Nanobody variants against a plasmid stabilization protein

The surface this nanobody covers has two parts: a strand near the target's N-terminus, and neighbouring helices that mix charged and hydrophobic side chains. The target is a plasmid stabilization protein from Enterobacterales. All structures and binding outcomes here are computed, not measured.

Here is the target: MVASAVVFIYSDTAKMTMQTIAYFLRSHQIEPRPVLEKILDEFEEKTRVFSAGSPICAELLALGCAKYRECNTADGYRVLYSINDKEKVIYVHAVLSQRQNIANLLFNRILEWQR

And here is the starting binder: DVQLVESGGGLVQPGGSLRLSCAASGFTVNDYGMGWFRQAPGKEREFIGGIKKGSDSMYYAVSVKGRFTISRDNSKNTLYLQMNSLRPEDTAVYYCAAFEGWRPQLLKDPAYWGQGTLVTVSS

Predicted starting complex, target first:
């Protein structure tokens, strides 16, 4: 049985942050499409199963806002999103590297090359 | 050999409804990400919604959320756009598009475009 269809709405900010990740990956000769697709596939599957399963974004909660949640993917990206419970709609606000994890990915490749 | 043919456009009054169809030939719609775009006079082409290949995950632009519904009928190889609560600002040429393995809002260029069907919302 499929849980009711989940609708995703990606904001312009979310698209811009993904473009920033893509530019960074390309500048280091990494094809961005498979990386971005994996992030979104993991995020969308987790939120389809349990939309409120991710923690509230700590930075925004500290400012008194509990509307935004943060999904952390296995490859070190963060997806900032919010939920409209009545309409089963997930709004994606940003896709970010966790503590500049794009640099960590490239660092590992550089170390592999130097060996 | 590959074609996308939109149909169902026309003149409709504000508050009305219209259903667009996009019949595909030369490929299977379930093997592609499928989406709808529109272009109003003097404006850039705008993504309005889509469906991921092989999946029921749906995507909508904020401007049409709650009013438009996309569906796919694999047995007829056809993509649909149900438009409700139409407004004059929905007046545009509506285009069907197919994407290979990618979400519509992230793709630079679709693999295929239809020729478009005109929707005019006016009293």
């Amino acid at each position: 049985m499929v849980a009711s269809a989940v609708v995703f709405i990606y904001s312009d900010t979310a698209k811009m942050t993904m473009q920033t990740i893509a530019y960074f990956l390309r500048s280091h000769q990494i094809e961005p499409r498979p990386v971005l697709e994996k992030i979104l596939d993991e995020f969308e599957e987790k939120t389809r199963v349990f939309s409120a399963g991710s923690p509230i974004c700590a930075e925004l909660l500290a400012l008194g806002c509990a509307k935004y949640r943060e999904c952390n993917t296995a490859d070190g990206y963060r997806v900032l999103y919010s939920i409209n419970d009545k309409e089963k709609v997930i709004y994606v606000h940003a896709v970010l590297s966790q503590r500049q994890n794009i640099a960590n990915l490239l660092f590992n490749r550089i170390l592999e090359w130097q060996r | 050999d590959v074609q996308l043919v939109e149909s169902g456009g026309g003149l409709v009054q504000p508050g009305g409804s219209l259903r667009l169809s996009c019949a595909a030939s030369g490929f299977t719609v379930n093997d592609y990400g499928m989406g709808w775009f529109r272009q109003a006079p003097g404006k850039e082409r705008e993504f309005i919604g889509g469906i991921k290949k092989g999946s029921d995950s749906m995507y909508y632009a904020v401007s049409v959320k709650g009013r438009f519904t996309i569906s796919r009928d694999n047995s007829k190889n056809t993509l649909y756009l149900q438009m409700n609560s139409l407004r004059p600002e929905d007046t545009a040429v509506y285009y069907c598009a197919a994407f290979e393995g990618w979400r519509p809002q992230l793709l630079k260029d679709p693999a295929y475009w239809g020729q478009g069907t005109l929707v005019t919302v006016s009293s």

Numbering runs sequentially along each chain, without an antibody scheme. Every mutation is in the binder, and each mutant is compared with the working design, the best so far.

We begin with Y59→N in CDR2. The tyrosine rests against the target's F8, Y10 and E44, and hydrogen-bonds to E44. The mutant underperforms in silico, with no reliable binding pose. Asparagine probably cannot replace the ring's reach and packing surface.

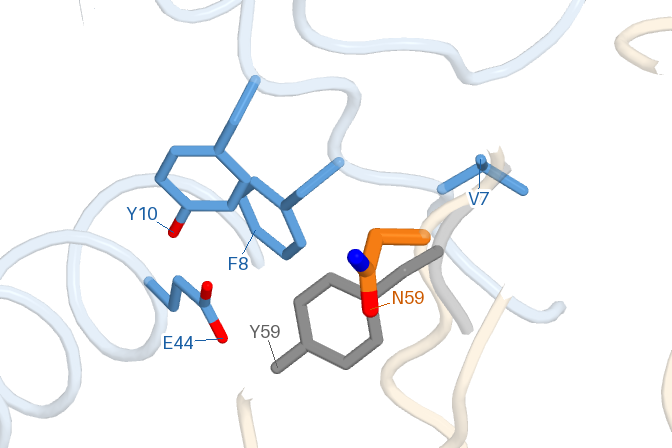
Y59→N beside target F8, Y10 and E44, with the old side chain gray, the new one orange and target residues blue. Each close-up shows one of several predicted models, with close polar atoms joined by dashes; the description keeps to bonds found in a majority of the models.

Next come R103→K and Q105→R in CDR3. R103 touches target L40 and forms salt bridges with D41 and E44, while Q105 meets target Y10. This pair comes out behind in the prediction and cannot be placed confidently. Either mutation could be responsible.

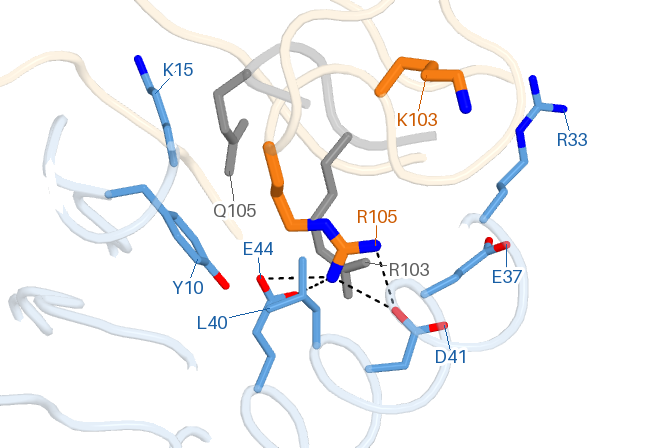
R103→K and Q105→R near target Y10, L40, D41 and E44.

Now R103→K is paired with G101→A, at a glycine that grazes target E37. Predicted binding is weaker, and the pose is again uncertain. The shared lysine suggests that positive charge alone is insufficient at 103, though neither mutant isolates it.

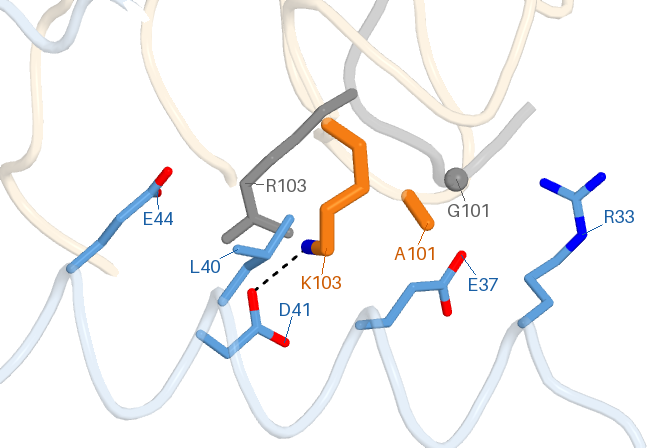
R103→K and G101→A near target E37, D41 and E44.

Consider K52→H with E100→D. K52 makes a salt bridge to target D41, and E100 has no stable partner. The prediction is essentially unchanged, so we keep the starting design. H52 only brushes target E37 and D41, and D100 brushes R33. A new backbone hydrogen bond from binder D56 to target V6 may offset the lost bridge.

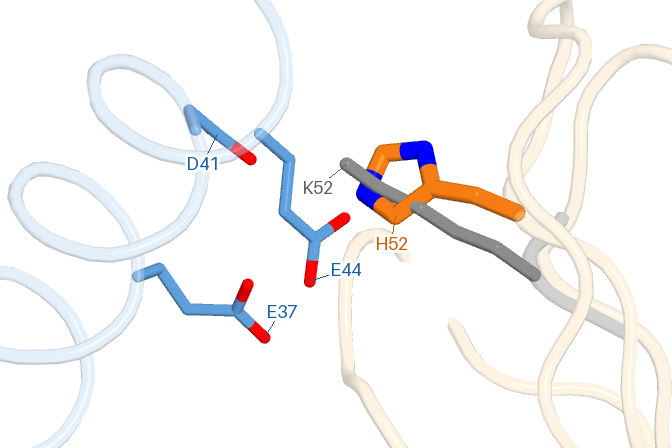
K52→H beside target E37, D41 and E44.

M58→Y and W102→K alter two loops at once. M58 pairs its backbone with target F8, and W102 leans on target E37. This mutant outperforms the start by a wide margin in silico and becomes the working design. Y58 covers target A5 and V7 and makes backbone bonds to V6 and F8. K102 holds target E37 and adds a salt bridge to D41. Fuller strand pairing and a positive charge facing an acidic helix may both contribute.

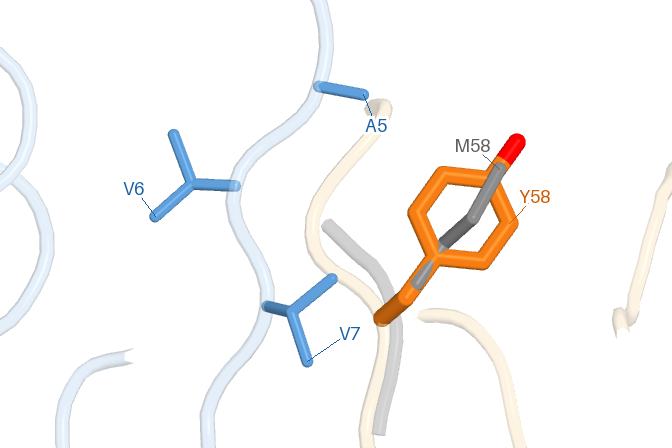
M58→Y beside target A5, V6 and V7.

On that background we have R103→H and L107→F. The arginine now bridges to target E37, D41 and E44, and the leucine nestles among target P32, R33 and L36. The mutant is predicted to bind more weakly. H103 hydrogen-bonds to D41 but has no salt bridges, and F107 retains only R33, so either loss might matter.

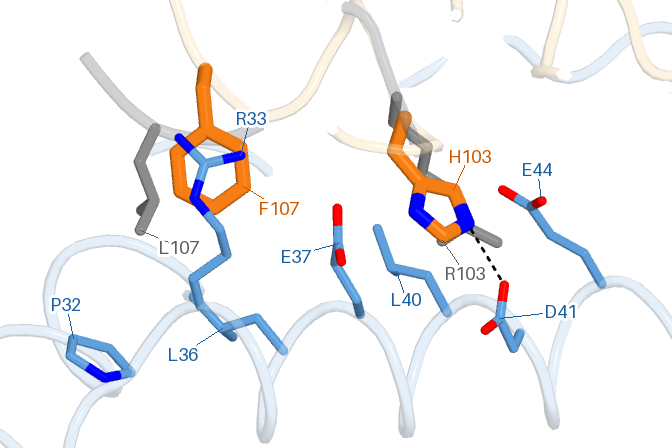
R103→H and L107→F along target R33, L36, E37, D41 and E44.

Take S57→Y, Q105→M and L106→K together. S57 contacts target F8 and R48, Q105 skims target K15, and L106 touches target E37. The result is a computed tie, and the working design stays. Y57 hydrogen-bonds to target E45 and R48, and M105 lies against Y10 and L40, but K106 has no lasting contact. Gains and losses may cancel.

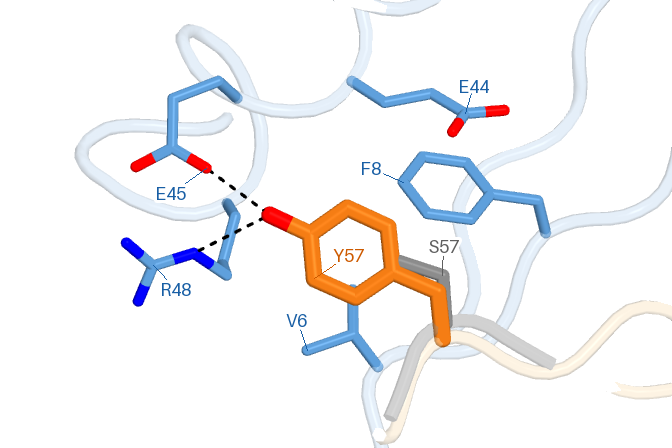
S57→Y among target V6, F8, E44, E45 and R48.

Y58→L replaces the ring lying over target A5 and V7. It draws level in the prediction and is not kept. Leucine preserves the V7 contact and the backbone bonds to V6 and F8, suggesting that the ring is dispensable here.

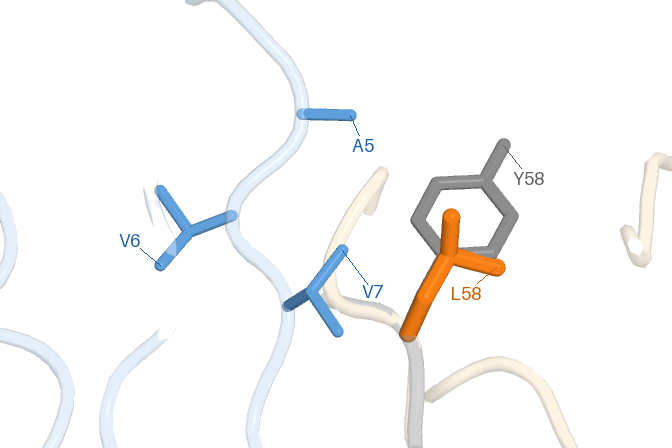
Y58→L beside target A5, V6 and V7.

K102→N and R103→Y remove two positive charges, both paired with target D41. The mutant comes out behind in the prediction. Y103 spreads across target E37, L40, D41 and E44, while N102 keeps only a backbone hydrogen bond to E37. Losing both charges may be too costly beside this acidic patch.

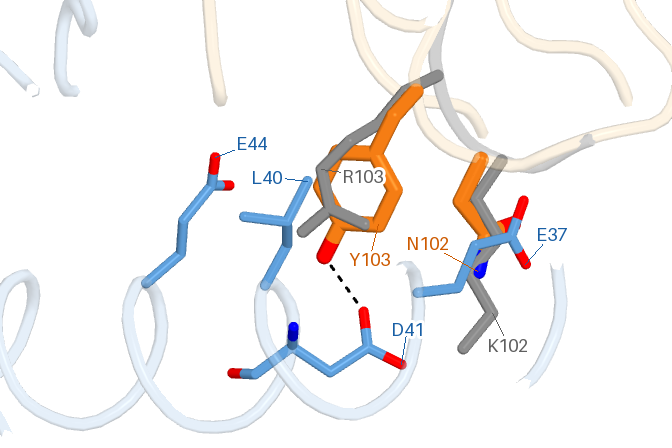
R103→Y and K102→N facing target E37, L40, D41 and E44.

With S57→K and R103→L, we change the serine bonded to target R48 and the arginine spanning the acidic patch. The mutant underperforms badly in silico and finds no dependable pose. Lysine may repel R48, and leucine offers the acids no polar partner.

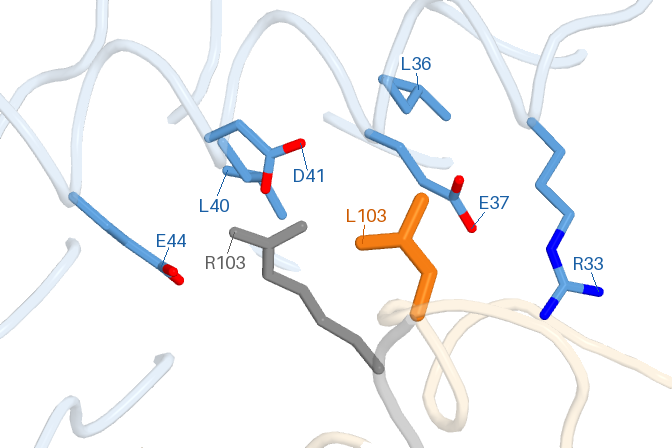
R103→L near target E37, L40, D41 and E44.

Then come D56→M, Y59→R and G101→A. D56 meets target A5 and V6, Y59 sits against target F8, Y10 and E44, and G101 lightly touches target R33 and E37. Predicted binding is far weaker, with no trustworthy pose to inspect. Losing Y59 is a plausible cause, given the asparagine result.

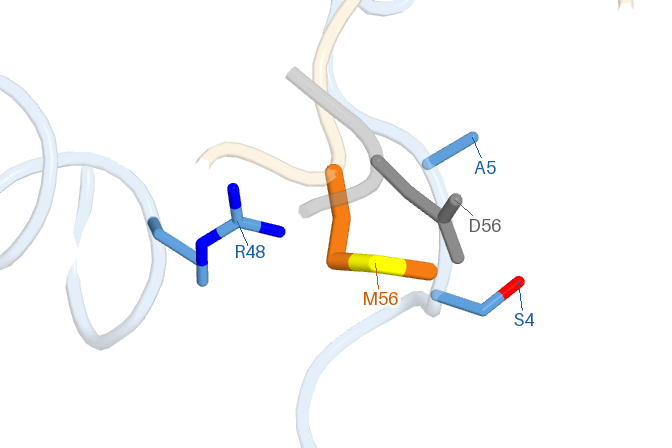
D56→M near target S4, A5 and R48, with the mutant laid onto the earlier design's pose.

Here is R103→Y alone, replacing the arginine that bridges to target E37, D41 and E44. It comes out ahead in the prediction and is carried forward. The ring lies across those residues and L40, hydrogen-bonding to D41. Binder K52 switches from target D41 to E44, and binder Y60 gains a backbone bond to target Y10. Broad packing with a polar tip seems to suit this site. The earlier double mutant differs only by K102→N, which argues for keeping that lysine.

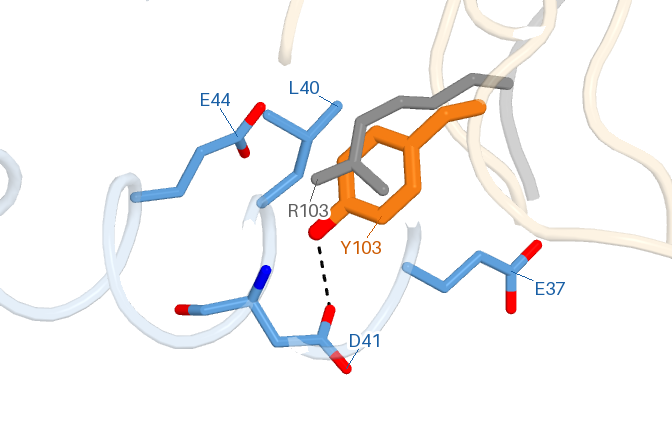
R103→Y against target E37, L40, D41 and E44.

We turn to Y58→L, G101→S and L107→F. Y58 touches target A5, G101 grazes target R33 and E37, and L107 rests on target R33 and L36. The mutant falls far behind in the prediction. Local contacts do not explain this, since they survive and S101 adds a hydrogen bond to E37. Elsewhere, backbone bonds to target V6 and Y10 disappear, hinting at a shifted fit.

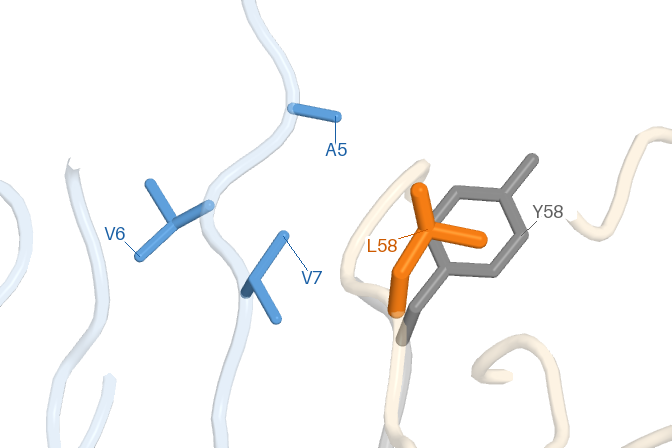
Y58→L next to target A5, V6 and V7.

Another combination is G101→S, L106→F and L107→F. G101 and L107 sit by target R33, while L106 now contacts target M18, L36, E37 and L40. This mutant underperforms in silico. F106 trades L36 and E37 for target Y10 and K15, and binder Y60 loses its backbone bond to Y10. The added bulk may disturb strand pairing.

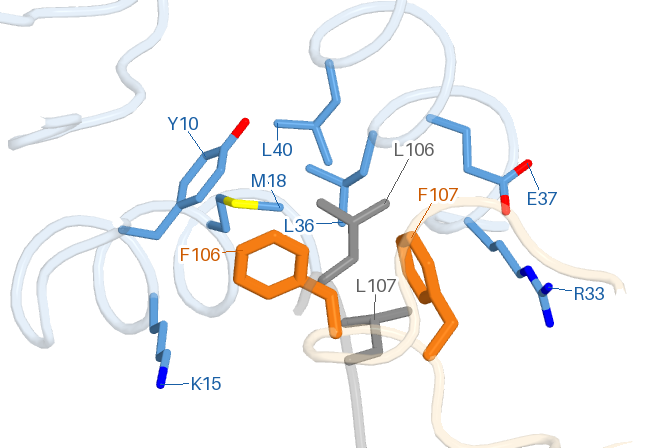
L106→F and L107→F among target Y10, K15, M18, R33 and L36.

What about L107→F by itself, at the leucine against target R33 and L36? It is predicted to bind much more weakly. The ring keeps both contacts and adds P32, yet binder Y60 and V62 lose their backbone bonds to target Y10. Accommodating a larger residue at the helix probably compromises the fit elsewhere.

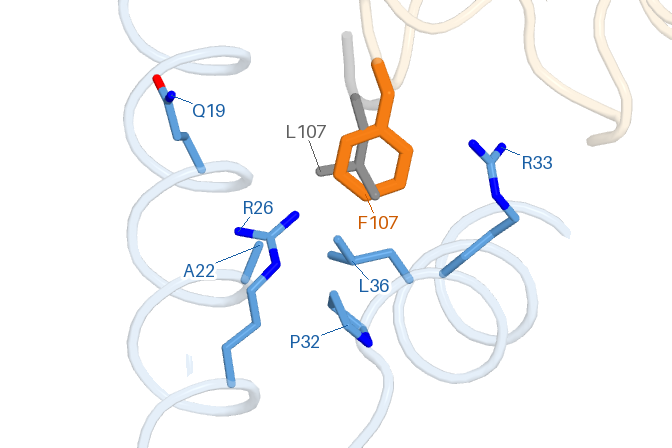
L107→F near target R26, P32, R33 and L36.

Now take D56→L, S57→T and P110→E. D56 contacts target A5 and V6, S57 only skims target V6, F8 and E44, and P110 has no regular partner. The mutant is predicted to bind more tightly and becomes the working design. L56 keeps the V6 backbone bond, and T57 settles against F8. E110 forms salt bridges with target R26 and R33, despite the nearby target E31. That charge pairing is an appealing explanation, but the three mutations are not separated.

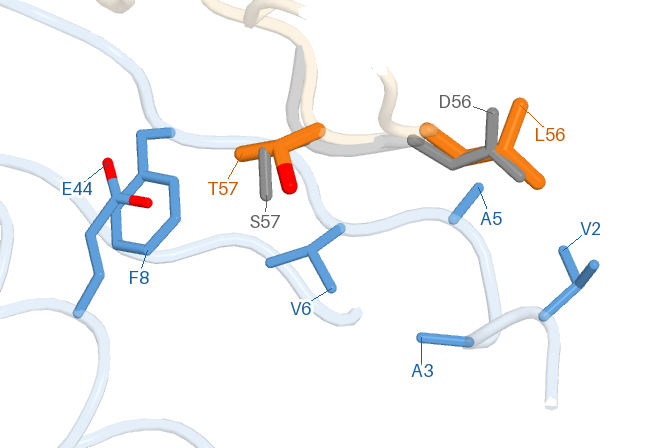
D56→L and S57→T beside target A5, V6, F8 and E44.

Y58→M, L107→F and E110→W change the ring on target A5, the leucine on target P32, R33 and L36, and the glutamate bridging to target R26 and R33. The mutant underperforms heavily in silico. M58 keeps its backbone bonds but loses A5, F107 loses P32, and W110 makes no stable contact. F107 is already suspect, and the lost salt bridges may add to the cost.

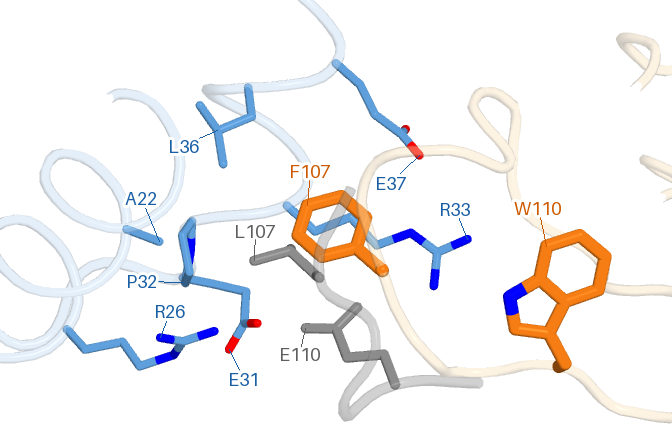
L107→F and E110→W near target R26, E31, P32, R33 and L36.

The best design overall therefore carries D56→L, S57→T, M58→Y, W102→K, R103→Y and P110→E. It comes out far ahead of the start in the prediction, with a confidently modelled interface.

Its sequence is: DVQLVESGGGLVQPGGSLRLSCAASGFTVNDYGMGWFRQAPGKEREFIGGIKKGSLTYYYAVSVKGRFTISRDNSKNTLYLQMNSLRPEDTAVYYCAAFEGKYPQLLKDEAYWGQGTLVTVSS

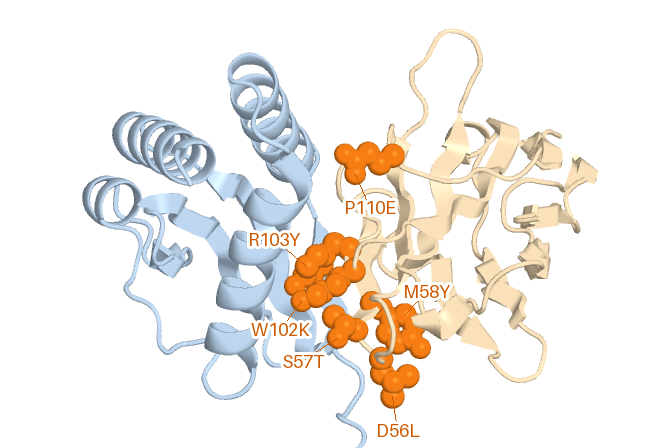
The final complex, with the target pale blue, the binder pale orange and side chains that differ from the start as orange spheres.

So what does this target want? Along its strand, the predictions favor backbone pairing from binder positions 56, 58, 60 and 62 to target V6, F8 and Y10. They favor tyrosine at 59, while tyrosine and leucine fare alike at 58 when compared directly. Facing the target's acidic helix, they favor lysine at 102 and tyrosine at 103, with leucines at 106 and 107 on the adjoining hydrophobic surface. Glutamate at 110 appears to suit target R26 and R33, though it is never tested alone. They disfavor phenylalanine at 107 most clearly, along with asparagine at 59 or 102, and changes that add helix contacts at the expense of strand pairing.